Side-chain replacements in a minibinder against an Oppiella nova protein

The target was the lipocalin/cytosolic fatty-acid binding domain-containing protein from Oppiella nova.

Target sequence: MDQFIGKFVQTSSNNMEGYLTAFGQADKIPIYNSKPRVLEVSKLGAVYTNKMFTNGCSSVNEFELDKEFDATLPDGTPCRAVMTLDGNRLVERRTRRGIIEIENIREFVGNELRMTITIGSVISGMTFARQ

Starting binder sequence: LEAVERANRLRRRLSPREKRRVLRRAIRAALDGEPVDEETEVGRMIAGLASVIKLQHVLTGSTRFSFE

Modelled complex:
Amino acid sequence: MDQFIGKFVQTSSNNMEGYLTAFGQADKIPIYNSKPRVLEVSKLGAVYTNKMFTNGCSSVNEFELDKEFDATLPDGTPCRAVMTLDGNRLVERRTRRGIIEIENIREFVGNELRMTITIGSVISGMTFARQ
Amino acid sequence: LEAVERANRLRRRLSPREKRRVLRRAIRAALDGEPVDEETEVGRMIAGLASVIKLQHVLTGSTRFSFE
């Protein structure tokens, strides 16, 4: 888990338009494209804080590994989320009614943090550089 | 919107910490669907920040936010 702690600046994206469109958020594509994101992960005891920041604003999640927490799907629908370590991969799964709606996998490829996001058949992602 | 207007009147005499608290409340109201008066500079700023935060919530699945 320690390798995922720190500050990471977005370096690229792939099909984030597909991600946004899959949940009816295509109107957000111009805002998404306007600036890169910064991902910041910190730890206090067993609690991790996951922060994604742009334009002076961040969205914040707090979680413990292997412990479900309340979240939302991109359209605002309530769901449950869980963060799990699977070897070298940090796996987020957002589930509703027992169905995995979103899987988000963080993994290092060399020094690059790669985030791969799956929504059914739609695959998207982002890459980040450690700061 | 009444919350934005009251925030504007109070903001002129508030500490930086109080200004942030008032601004955060106005942004939260906008995220919850309250109309924002975009004819004012402050209203346009609030609407802009709410749009960015909404995108961040879409990307992360969280409804909590912070700002600088």

All structures and binding effects described here were computed, not measured.

The first candidate changed binder valine 52 to glycine and serine 66 to asparagine. The bottom line was poorer predicted binding. Val52 had rested against target Thr54, and Ser66 had hydrogen-bonded to target Ser58. The new complex could not be modelled reliably, though glycine may have both removed packing and loosened the third helix.

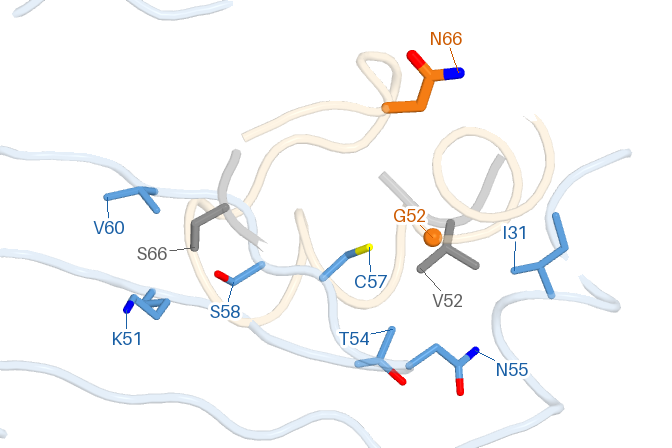
Valine 52 to glycine and serine 66 to asparagine, overlaid on the earlier pose near target Thr54 and Ser58, with old side chains gray, new ones orange and target residues blue. Each close-up shows one of several predicted models, with close polar atoms joined by dashes; the discussion ignores those that don't recur across predictions.

With leucine 55 to phenylalanine and phenylalanine 67 to methionine, the target was expected to be held more weakly. Leu55 had sat against target Ile31 and Tyr32, and Phe67 against target Cys57. No dependable arrangement emerged, so crowding by the ring at 55 remained a guess.

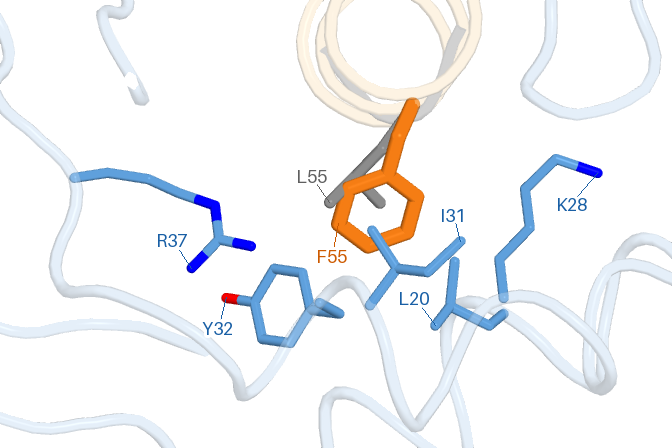
Leucine 55 to phenylalanine, near target Ile31 and Tyr32.

Changing leucine 55 and valine 58 both to tyrosine was predicted to compromise binding. Val58 had fitted against target Gln25 and Pro74, a helical turn from Leu55. The binder's placement became uncertain, perhaps because these sites lacked room for aromatic rings.

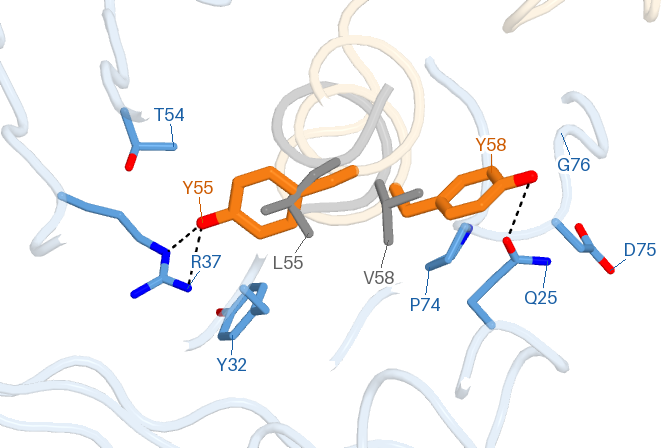
Leucine 55 and valine 58 to tyrosine, near target Gln25, Tyr32 and Pro74.

For valine 58 to leucine with leucine 59 to aspartate, the computed verdict was poorer binding. Leu59 had lain against target Tyr19, Tyr32 and Met52. Burying a carboxylate there would probably be costly, although there was no trustworthy structure to confirm this.

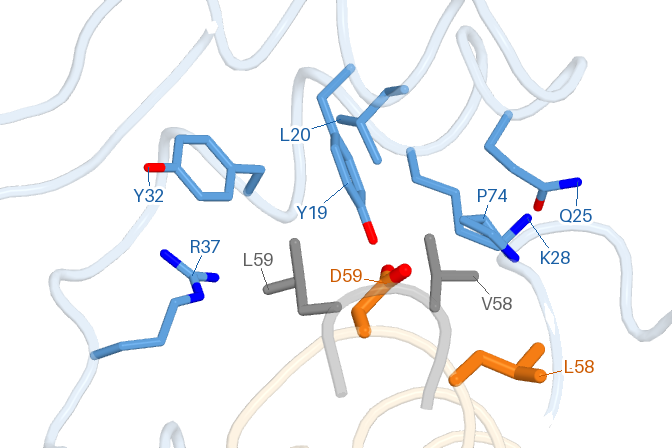
Valine 58 to leucine and leucine 59 to aspartate, overlaid on the earlier pose near target Tyr19, Tyr32 and Pro74.

Adopting lysine 54 to aspartate and glutamine 56 to tyrosine was expected to loosen the hold on the target. Lys54 had touched target Lys28, and Gln56 target Met52. An acid beside Lys28 might seem attractive, but without a reliable complex, neither replacement's effect could be traced.

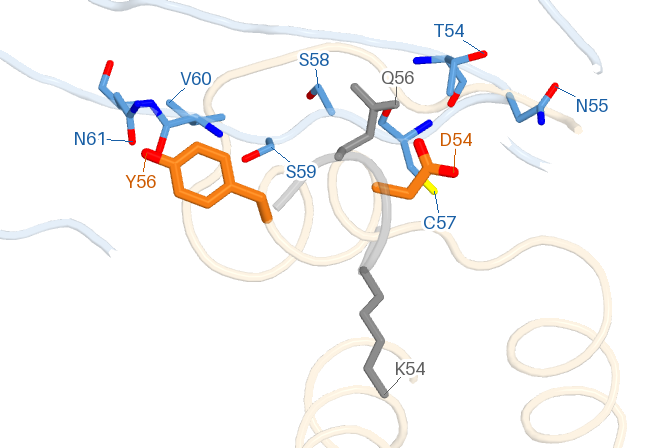
Lysine 54 to aspartate and glutamine 56 to tyrosine, overlaid on the earlier pose near target Cys57 and Ser59.

Isoleucine 53 to tyrosine with glutamine 56 to valine was predicted to impair binding. The original residues had met target Cys57 and Met52, respectively, and their successors could not be placed with confidence. Valine's shorter reach and poorer fit to a helix may have contributed.

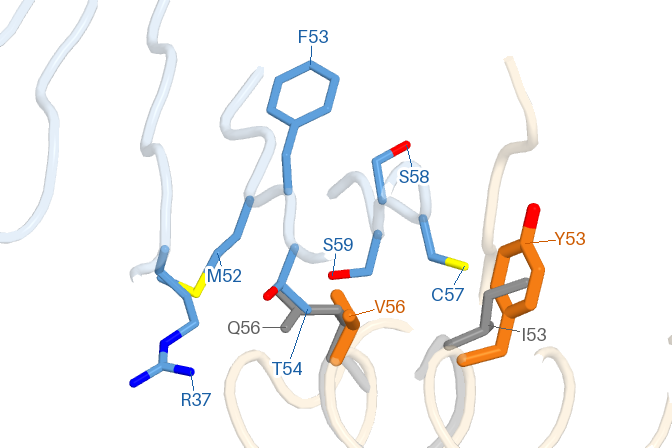
Isoleucine 53 to tyrosine and glutamine 56 to valine, near target Met52 and Cys57.

The next candidate, still built on the starting design, changed glutamate 39 to arginine and lysine 54 to alanine. The result was greatly improved predicted binding, making it the best design so far. Loop position 39 made no lasting target contact before or after, and Ala54 only grazed target Gln25 and Lys28. Elsewhere, binder Leu1 and Val4 gained contact with target Ser34 and Ile31, and binder Asn8 hydrogen-bonded to the backbone of target Asn55. Binder Ile53, His57 and Leu59 lost their packing against target Cys57, Ser59 and Met52, respectively. Removing a positive charge beside Lys28 may have let the binder settle differently, but neither replacement was tested alone. Both were carried forward.

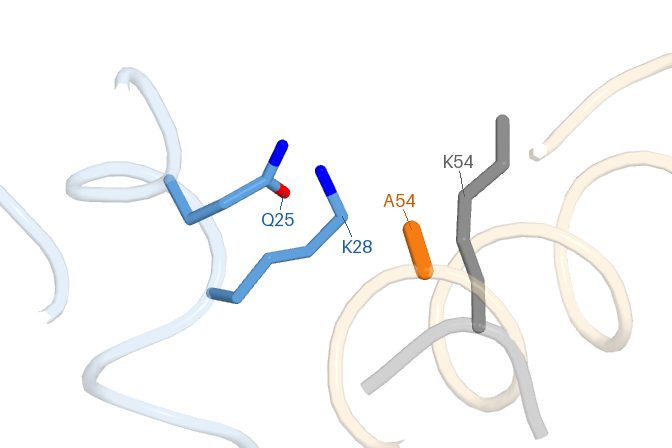
Lysine 54 to alanine, near target Gln25 and Lys28.

With valine 42 to glutamate and glutamate 68 to aspartate, the target was expected to be held more tightly, and both joined the best design so far. Neither residue at 42 engaged the target steadily. Asp68 kept the backbone hydrogen bond to target Gly56 and added packing against that glycine and Phe53. A better-seated chain end could explain the gain, though an indirect effect of Glu42 remained possible.

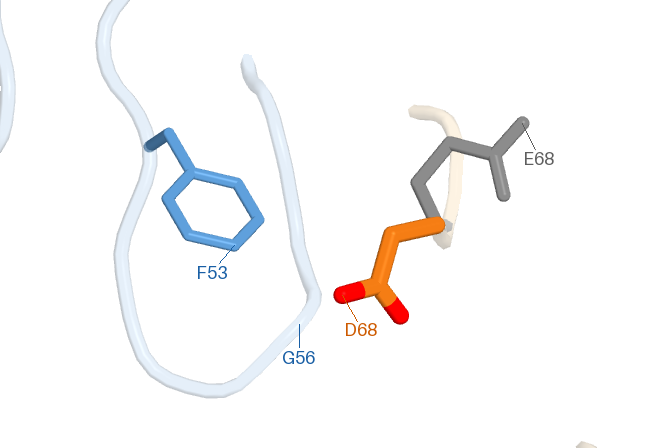
Glutamate 68 to aspartate, near target Phe53 and Gly56.

Changing leucine 55 to isoleucine and phenylalanine 67 to tyrosine was predicted to compromise binding severely. Leu55 by now nestled among target Leu20, Lys28, Ile31 and Tyr32; isoleucine, branching closer to the backbone, missed Leu20. Phe67 had covered target Gly56 and Cys57, whereas tyrosine only brushed Gly56. Binder Gln56 also lost its hydrogen bond to the Cys57 backbone. Small differences in shape apparently outweighed new contacts elsewhere.

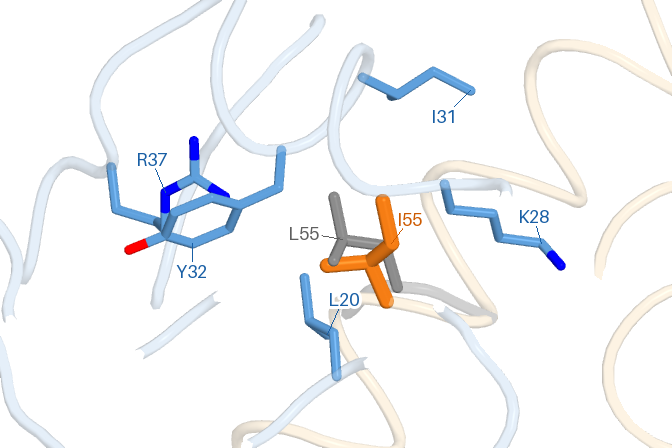
Leucine 55 to isoleucine, near target Leu20, Lys28, Ile31 and Tyr32.

For serine 62 to asparagine with arginine 64 to lysine, the upshot was essentially unchanged predicted binding, and neither was kept. Asn62 traded a hydrogen bond to the target's Val60 backbone for one to Ser59, and packed along that strand. Lys64 retained backbone pairing with target Val60 but lost the packing there and the salt bridge to target Glu62. Gains and losses may have cancelled.

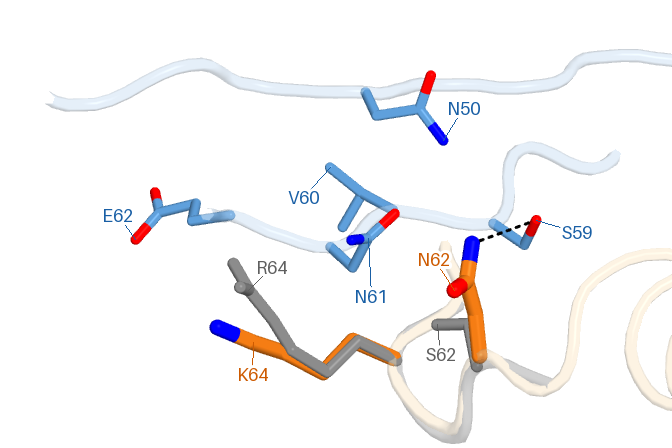
Serine 62 to asparagine and arginine 64 to lysine, near target Ser59, Val60 and Glu62.

Adopting valine 58 to alanine and aspartate 68 back to glutamate was expected to weaken the hold on the target. Ala58 kept its backbone hydrogen bond to target Tyr19 and still touched Pro74, but no longer reached Gln25. Glu68 made the same contacts as aspartate, so packing on target Phe53 did not require the shorter acid. Binder Phe67, however, slipped off target Gly56, and either replacement could have contributed.

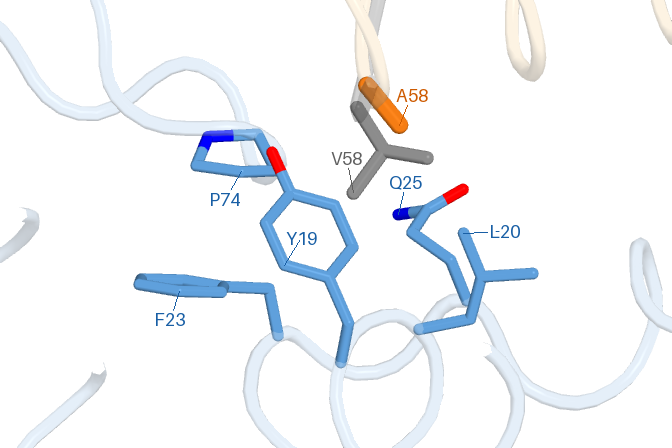
Valine 58 to alanine, near target Tyr19, Gln25 and Pro74.

Glutamine 56 to aspartate with leucine 59 to asparagine was predicted to damage binding badly. Gln56 had hydrogen-bonded to the backbone of target Met52 and Cys57, while Leu59 lay against target Tyr19 and Tyr32. No convincing complex emerged. Plausibly, aspartate lacked glutamine's reach and hydrogen-bond donor, and asparagine was too polar for the aromatic patch.

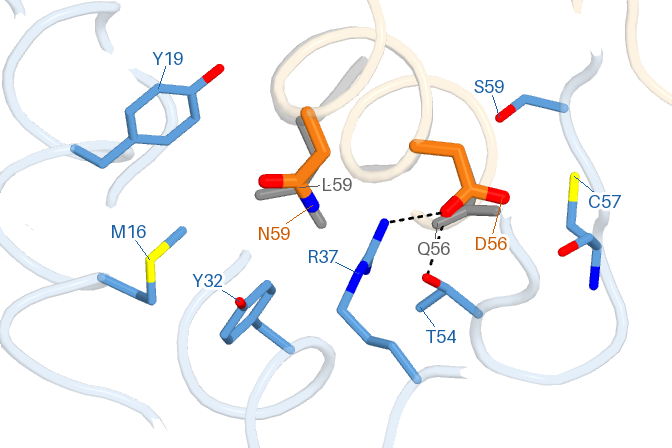
Glutamine 56 to aspartate and leucine 59 to asparagine, near target Tyr19, Tyr32 and Cys57.

The bottom line on leucine 55 to valine with phenylalanine 67 to histidine was much poorer modelled binding. Val55 fell short of target Leu20, and His67 merely skimmed target Gly56. Target Cys57 lost contact with binder positions 52, 56 and 67. This echoed the isoleucine and tyrosine pair, suggesting that leucine's reach, phenylalanine's nonpolar ring, or both mattered.

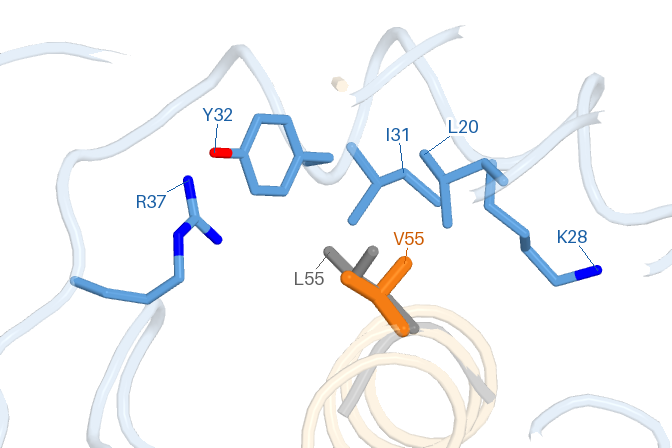
Leucine 55 to valine, near target Leu20, Ile31 and Tyr32.

With valine 52 to leucine and phenylalanine 65 to asparagine, the target was expected to be held far more weakly. Val52 had leaned on target Asn55 and Cys57, and Phe65 on target Cys57 and Ser59. The new binding geometry was unresolved, but both replacements could have disturbed the nonpolar cover over Cys57.

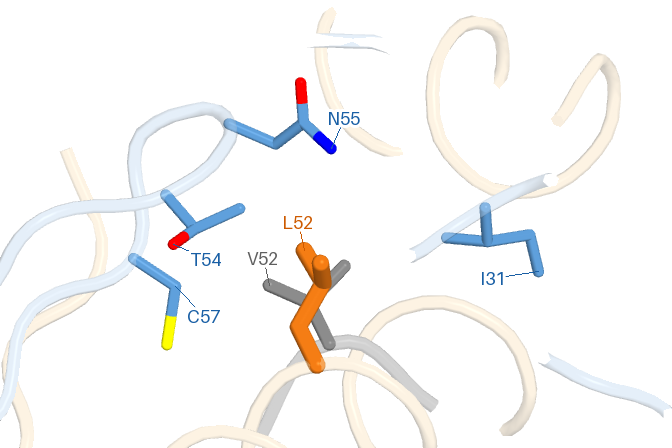
Valine 52 to leucine, near target Asn55 and Cys57.

Changing asparagine 8 to leucine and leucine 59 to arginine was predicted to compromise binding greatly. Leucine's side chain could not reproduce Asn8's hydrogen bond to the target Asn55 backbone, and arginine would bring charge to the site beside target Tyr19 and Tyr32. These were chemical inferences, as the binder found no reliable position.

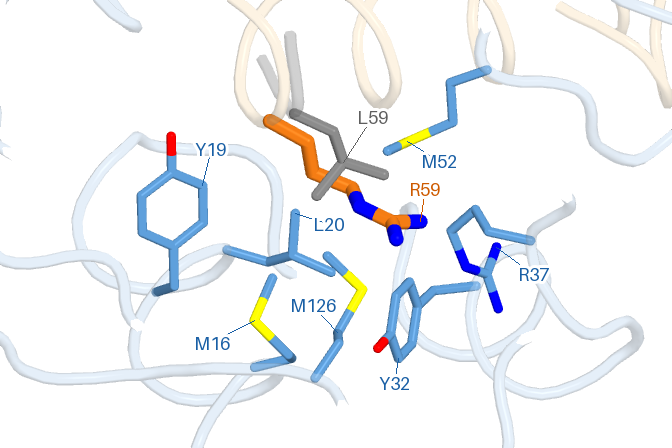
Leucine 59 to arginine, overlaid on the earlier pose near target Tyr19, Tyr32 and Arg37.

For asparagine 8 to phenylalanine with serine 66 to asparagine, the computed verdict was far poorer binding. Phe8 rested on target Gly56 instead of hydrogen-bonding to Asn55, while binder Asn66 preserved backbone pairing with target Ser58. Binder Gln56 shifted from target Cys57 to Ser59, and binder Phe67 left Gly56. Losing the polar anchor at 8 may have unsettled this region, though Asn66 could share the blame.

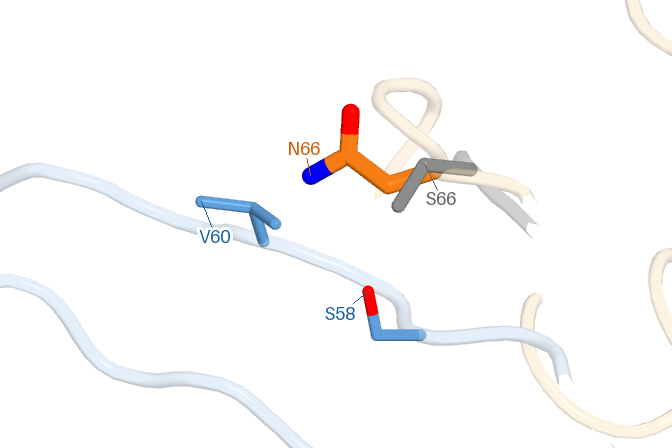
Serine 66 to asparagine, near target Ser58 and Val60.

The best design overall was the eighth candidate, predicted to bind far better than the start in a confidently modelled complex. It carried glutamate 39 to arginine, valine 42 to glutamate, lysine 54 to alanine and glutamate 68 to aspartate.

Final binder sequence: LEAVERANRLRRRLSPREKRRVLRRAIRAALDGEPVDERTEEGRMIAGLASVIALQHVLTGSTRFSFD

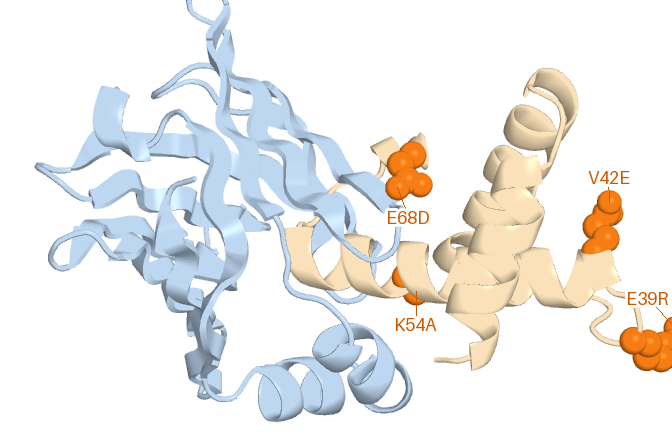
The whole final complex, with the target pale blue, the binder pale orange and side chains that differ from the start as orange spheres.

The predictions favored closely fitted aliphatic side chains on the binder's third helix: Val52 against target Asn55 and Cys57, Leu55 reaching target Leu20, Val58 against target Gln25 and Pro74, and Leu59 against target Tyr19 and Tyr32. They also favored amides at binder positions 8 and 56 to bond with the target backbone, and a terminal strand pairing with target Gly56, Ser58 and Val60 while its Phe65 and Phe67 covered Cys57. Small, neutral Ala54 and the shorter Asp68 accompanied the gains, and positions 62 and 64 tolerated a conservative polar exchange.

The changes to avoid were aromatic or beta-branched residues at 55, polar or charged ones at 59, resizing the valines at 52 and 58, and giving up those amides or phenylalanines. Because every candidate paired two replacements, each single-position preference remained an inference.